Mutations in a nanobody designed against a Brevibacillus protein

The target is an LpdD-like chaperone-like domain-containing protein from Brevibacillus.

Target sequence: MKKRPFNIEVRRQMMGDDIVYLIGGGVVHIGAVATAYWQDEQVKVELITLPGHKEDQLALECASLACEHQKCTVTAIVGIHIDQASKEEIMLAVKTAREAMHEELFGETK

Starting nanobody, numbered sequentially along the chain: QVQLQESGGGLVQAGGSLRLSCAASGSISNFPYMGWYRQAPGKQREFVAISVGRTTIYAGSVKGRFTISRDNAKNTVYLQMNSLEPEDTAVYYCNVVDRVDSYWGQGTQVTVSA

Every structure and binding outcome here is a computed prediction, and none has been measured.

1. P32A replaces a CDR1 proline that rests against target L65. Predicted annotation for P32A: affinity-neutral. A32 has no stable partner and binder V52 leaves L65, but binder Y33 gains hydrogen bonds to target S64 and the E61 backbone, and binder I57 reaches target L60. These shifts may cancel out. The starting design remains the parent sequence.

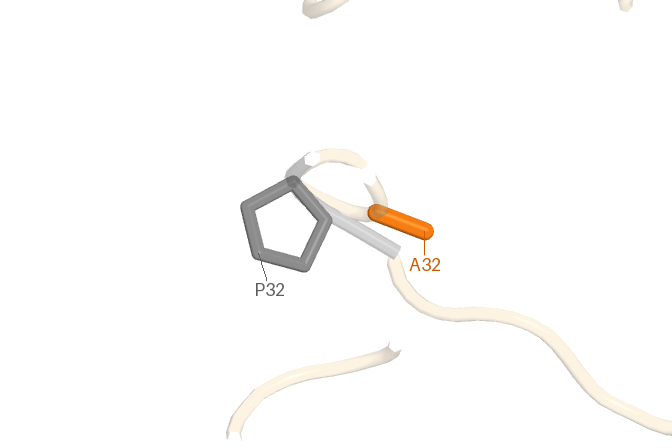
P32A, with the old binder overlaid on the new pose, the old side chain gray and the new orange; target residues, blue in close-ups, are too distant to appear. Throughout, dashed lines are the polar contacts of just the one model drawn; the description keeps to bonds found in a majority of the models.

2. S102T adds a methyl group to a CDR3 serine that grazes target R98. By the model's reckoning, the variant is a weaker binder than the parent sequence. It cannot be placed reliably on the target and is dropped. A branched side chain may disturb the loop here.

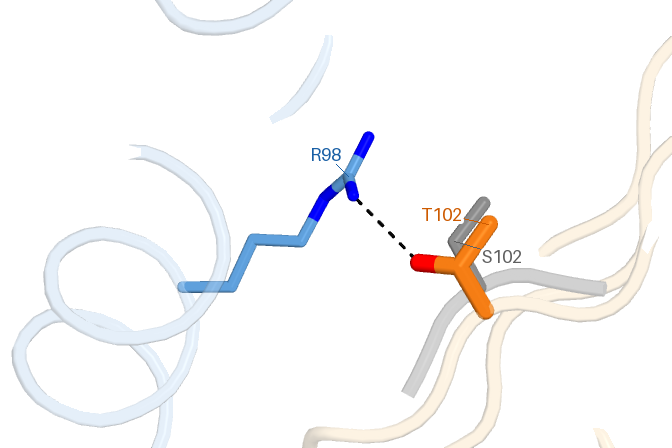
S102T beside target R98.

3. V100A shortens a CDR3 valine lying against target E99. Set against the parent sequence, the variant shows superior predicted binding. A100 still meets E99, while binder Y33 gains contact with target L65 and binder W104 with target Q57. The smaller residue plausibly lets the nanobody settle against the target helices. V100A is carried forward.

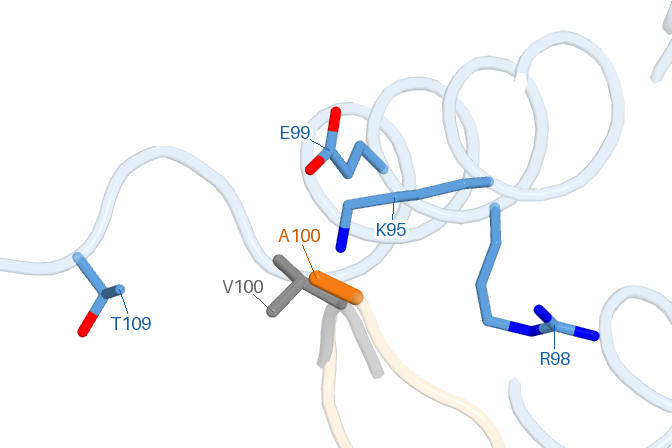
V100A with target K95, R98, E99 and T109.

4. G53R+N95D alters a CDR2 glycine that skims target E68 and a CDR3 asparagine that hydrogen-bonds to target Q57. With both mutations, the modelled hold on the target loosens sharply. No dependable pose emerges, and both are discarded. Arginine may crowd CDR2, or aspartate may be repelled by the acidic surface around Q57, but their effects cannot be separated.

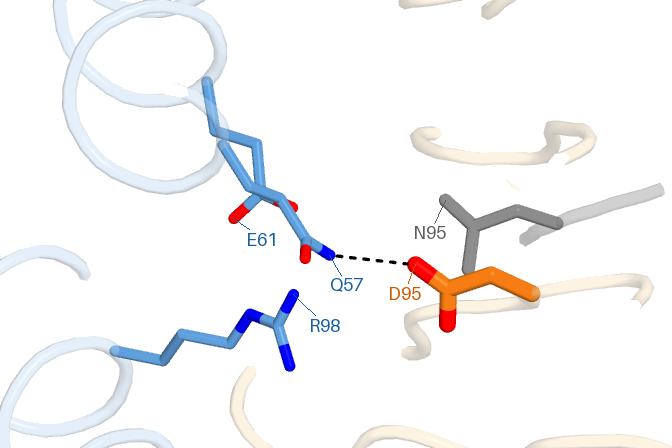
N95D with target Q57, E61 and R98.

5. I50V trims a CDR2 isoleucine packed against target L60. After I50V, the binder is expected to hold on more loosely than the parent sequence does. V50 scarcely reaches L60, and binder P32 and R99 lose target L65 and H102, respectively. New polar links from binder R45, T55 and S102 to target D56, E68 and Q57 apparently cannot replace this packing. I50 stays.

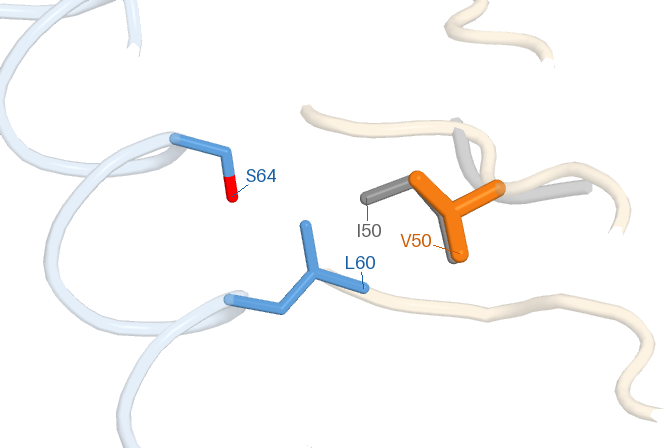
I50V with target L60 and S64.

6. V97F+D98T changes a CDR3 valine resting on target E61 and an aspartate that brushes target R98 and H102. The computed outcome is a large loss of binding. The pose becomes uncertain, and the pair is rejected. Phenylalanine may be too bulky, although this variant alone cannot assign the loss to either mutation.

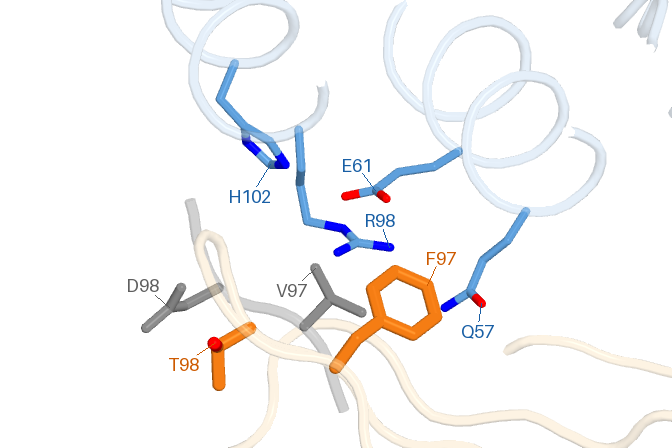
V97F+D98T with target Q57, E61, R98 and H102.

7. Y33H replaces the CDR1 tyrosine lying across target E61 and L65. Predicted annotation for Y33H: strongly affinity-reducing. The variant has no well-defined placement and is set aside. The more polar histidine ring probably makes a poor cover for the leucine and the aliphatic part of the glutamate.

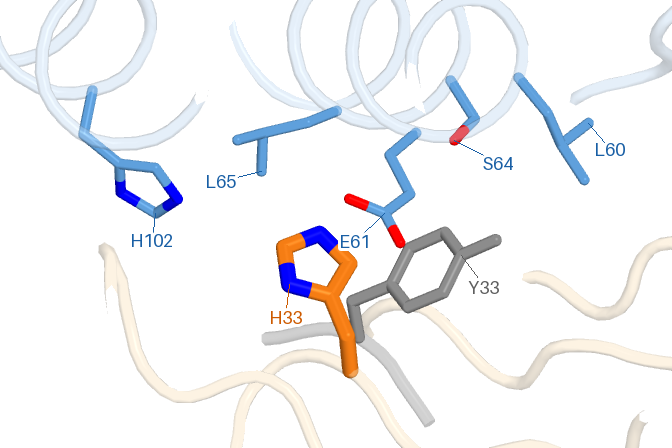
Y33H with target L60, E61, S64, L65 and H102.

8. P32Y puts an aromatic ring in place of the proline contacting target L65. By the model's reckoning, the variant binds more weakly than the parent sequence. Y32 still meets L65, but binder V52 loses target E68 and binder R99 loses target H102. Since alanine is tolerated, the added bulk may be shifting the binder. P32 stays.

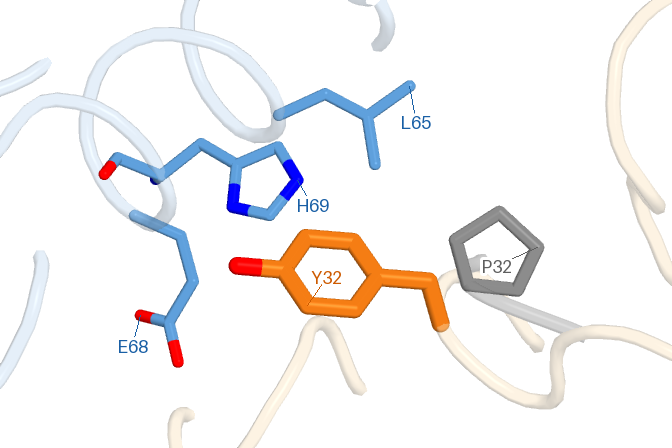
P32Y with target L65, E68 and H69.

9. D98T alone replaces the CDR3 aspartate in marginal contact with target R98 and H102. Compared with the parent sequence, its predicted binding is inferior. T98 keeps those light contacts, while binder F47 loses target L47, so the local contacts offer no explanation. The milder loss than in variant 6 suggests that V97F adds harm there. D98T is not kept.

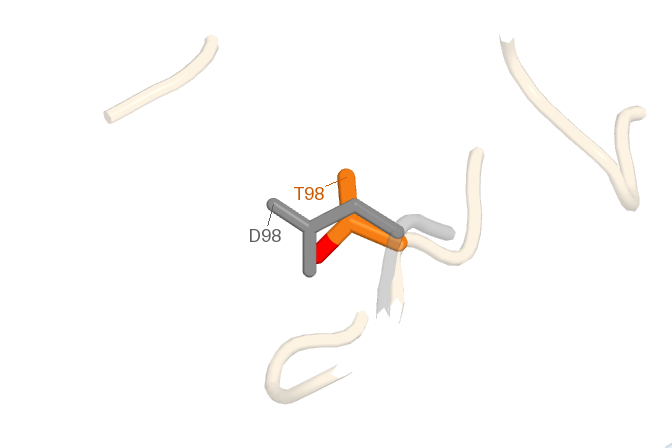
D98T, with no target residue near enough to draw.

10. T55S removes a methyl group from a CDR2 threonine that touches target V43 and hydrogen-bonds to its backbone. With T55S, the modelled hold on the target tightens. S55 preserves both interactions and also meets target Q42. Binder Y33 reaches target L60, and framework Q44 hydrogen-bonds to the backbone of target G52. Serine may fit more easily against the target strand. T55S joins the parent sequence.

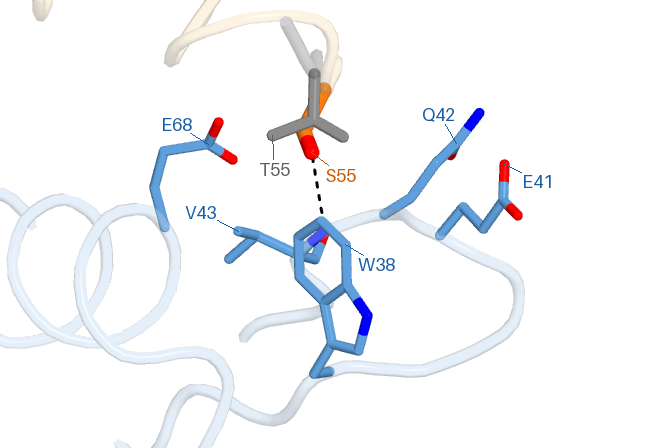
T55S with target W38, E41, Q42, V43 and E68.

11. Y33I+D98G replaces the tyrosine now covering target L60, E61 and L65, and an aspartate now lacking a stable partner. After these mutations, the binder is predicted to hold on more tightly than the parent sequence does. I33 retains E61 and L65, and G98 grazes target R98 and H102. Binder V97 and A100 gain packing against target R98 and K95, respectively, and the backbone of binder R54 hydrogen-bonds to target Q42. Isoleucine may supply compact nonpolar contact while glycine relaxes CDR3, but neither is tested alone. Both are carried forward.

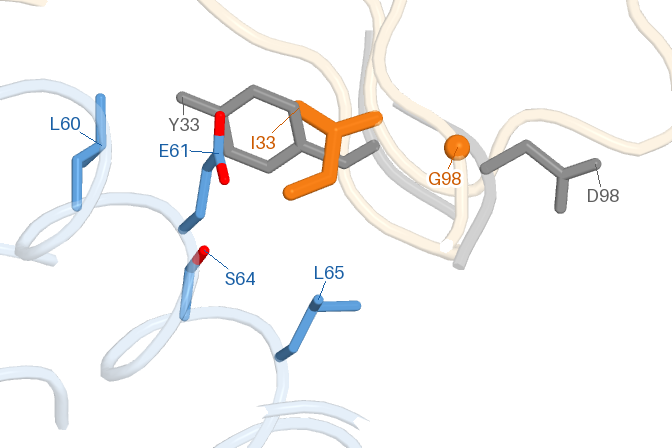
Y33I+D98G with target L60, E61, S64 and L65.

12. R99L replaces a CDR3 arginine that lies against target H102 and hydrogen-bonds to target T109. The predicted outcome is a large loss of binding. Leucine keeps the H102 contact but cannot form the hydrogen bond, suggesting that arginine's long reach and charged tip matter. R99 stays.

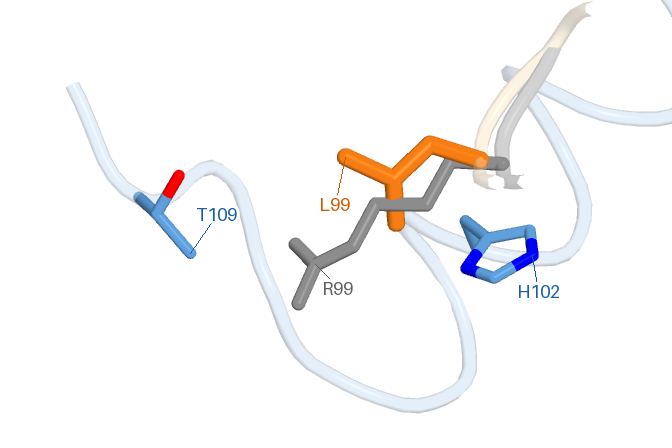
R99L with target H102 and T109.

13. T56S shrinks a CDR2 threonine in glancing contact with target Q42 and V43. Computed annotation for T56S: affinity-neutral. Serine is equally peripheral, which probably explains the tolerance. Binder R99 gains packing against target T109, while binder R54 loses its bond to Q42. The parent sequence is unchanged.

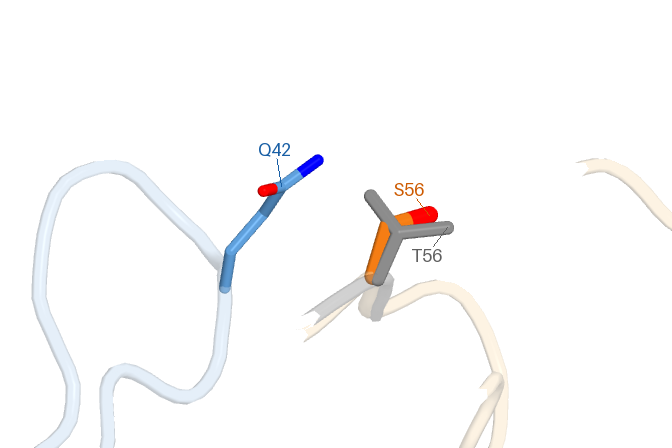
T56S beside target Q42.

14. D101T replaces a CDR3 aspartate that packs against target K95 and forms a salt bridge with it. By the model's reckoning, the variant is a weaker binder than the parent sequence. T101 only skims target K95 and R98, and the missing charge pair is the likely cause. D101 stays.

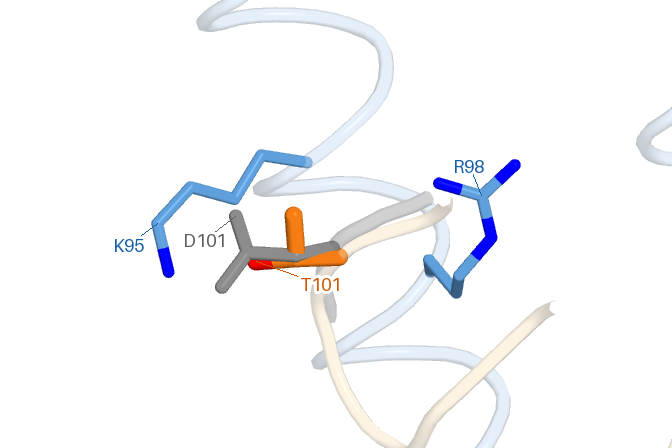
D101T with target K95 and R98.

15. A100P replaces the alanine that contacts target K95 and E99 and makes a backbone hydrogen bond to target R98. Set against the parent sequence, its predicted binding is far inferior. P100 retains only E99, and binder D101 loses its packing against K95. The proline ring probably distorts a closely fitted stretch of backbone. A100 stays.

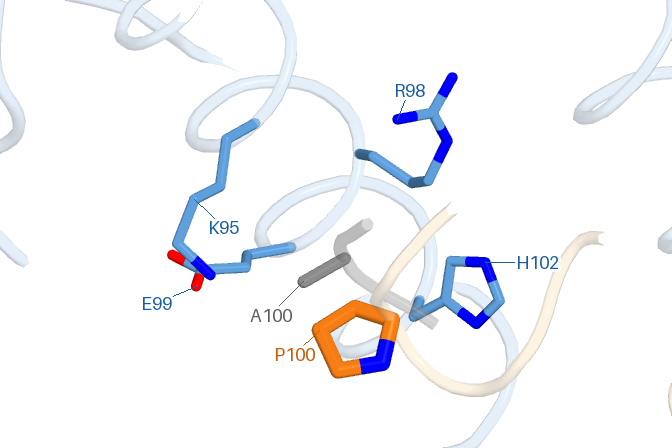
A100P with target K95, R98, E99 and H102.

16. S102D puts a charge in place of the serine that lightly touches target R98. With S102D, the modelled hold on the target is essentially unchanged. D102 hydrogen-bonds to target Q57 and packs against R98 in a salt bridge, but it also approaches target E61, whose like charge may offset these gains. The mutation is not adopted.

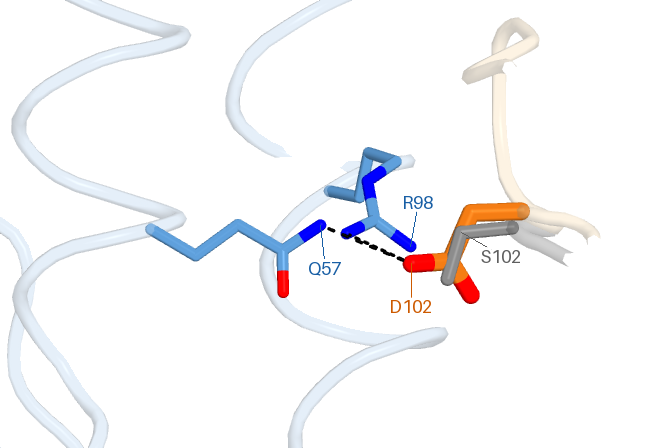
S102D with target Q57 and R98.

17. T56V swaps hydroxyl for methyl on the threonine bordering target Q42 and V43. After T56V, the binder is expected to hold on about as tightly as the parent sequence does. Valine makes the same faint contacts, suggesting that the hydroxyl contributes little. T56 stays.

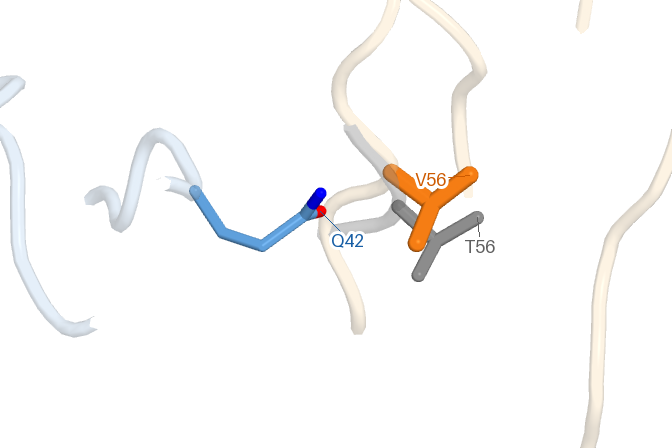
T56V beside target Q42.

The best design carries Y33I+T55S+D98G+V100A. Its interface is modelled with confidence, and its predicted binding is far better than that of the starting nanobody.

Final sequence: QVQLQESGGGLVQAGGSLRLSCAASGSISNFPIMGWYRQAPGKQREFVAISVGRSTIYAGSVKGRFTISRDNAKNTVYLQMNSLEPEDTAVYYCNVVGRADSYWGQGTQVTVSA

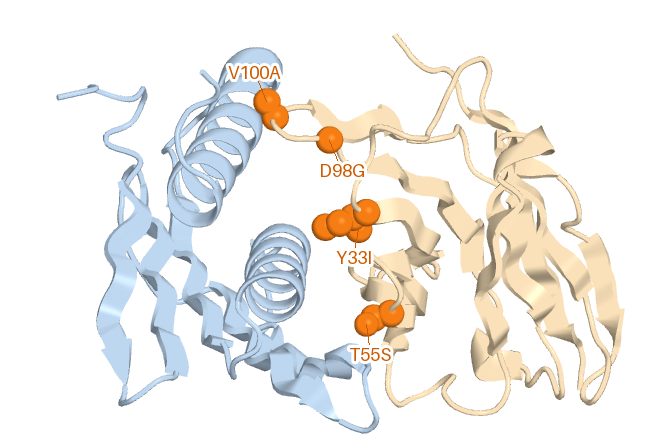
The final complex, with the target pale blue, the binder pale orange and side chains differing from the start as orange spheres.

The predictions favor nonpolar coverage of the target helix from Q57 to L65, supplied by binder I33, Y37, F47, I50, V52, V97 and W104, with binder N95 hydrogen-bonding to Q57. Along the target strand, they favor a small hydroxyl residue at binder position 55, bonded to the backbone of target V43, with binder I57 packed nearby. In CDR3, they favor arginine at 99 to reach target H102 and T109, a small alanine at 100, and an acidic residue at 101 opposite target K95. Binder I33 and G98 are supported only as a pair, while position 56 tolerates serine or valine.

In the binder, the predictions disfavor a large ring at 32, histidine at 33, shortening at 50, threonine at 98, 101 or 102, leucine at 99 and proline at 100, as well as G53R+N95D and probably phenylalanine at 97.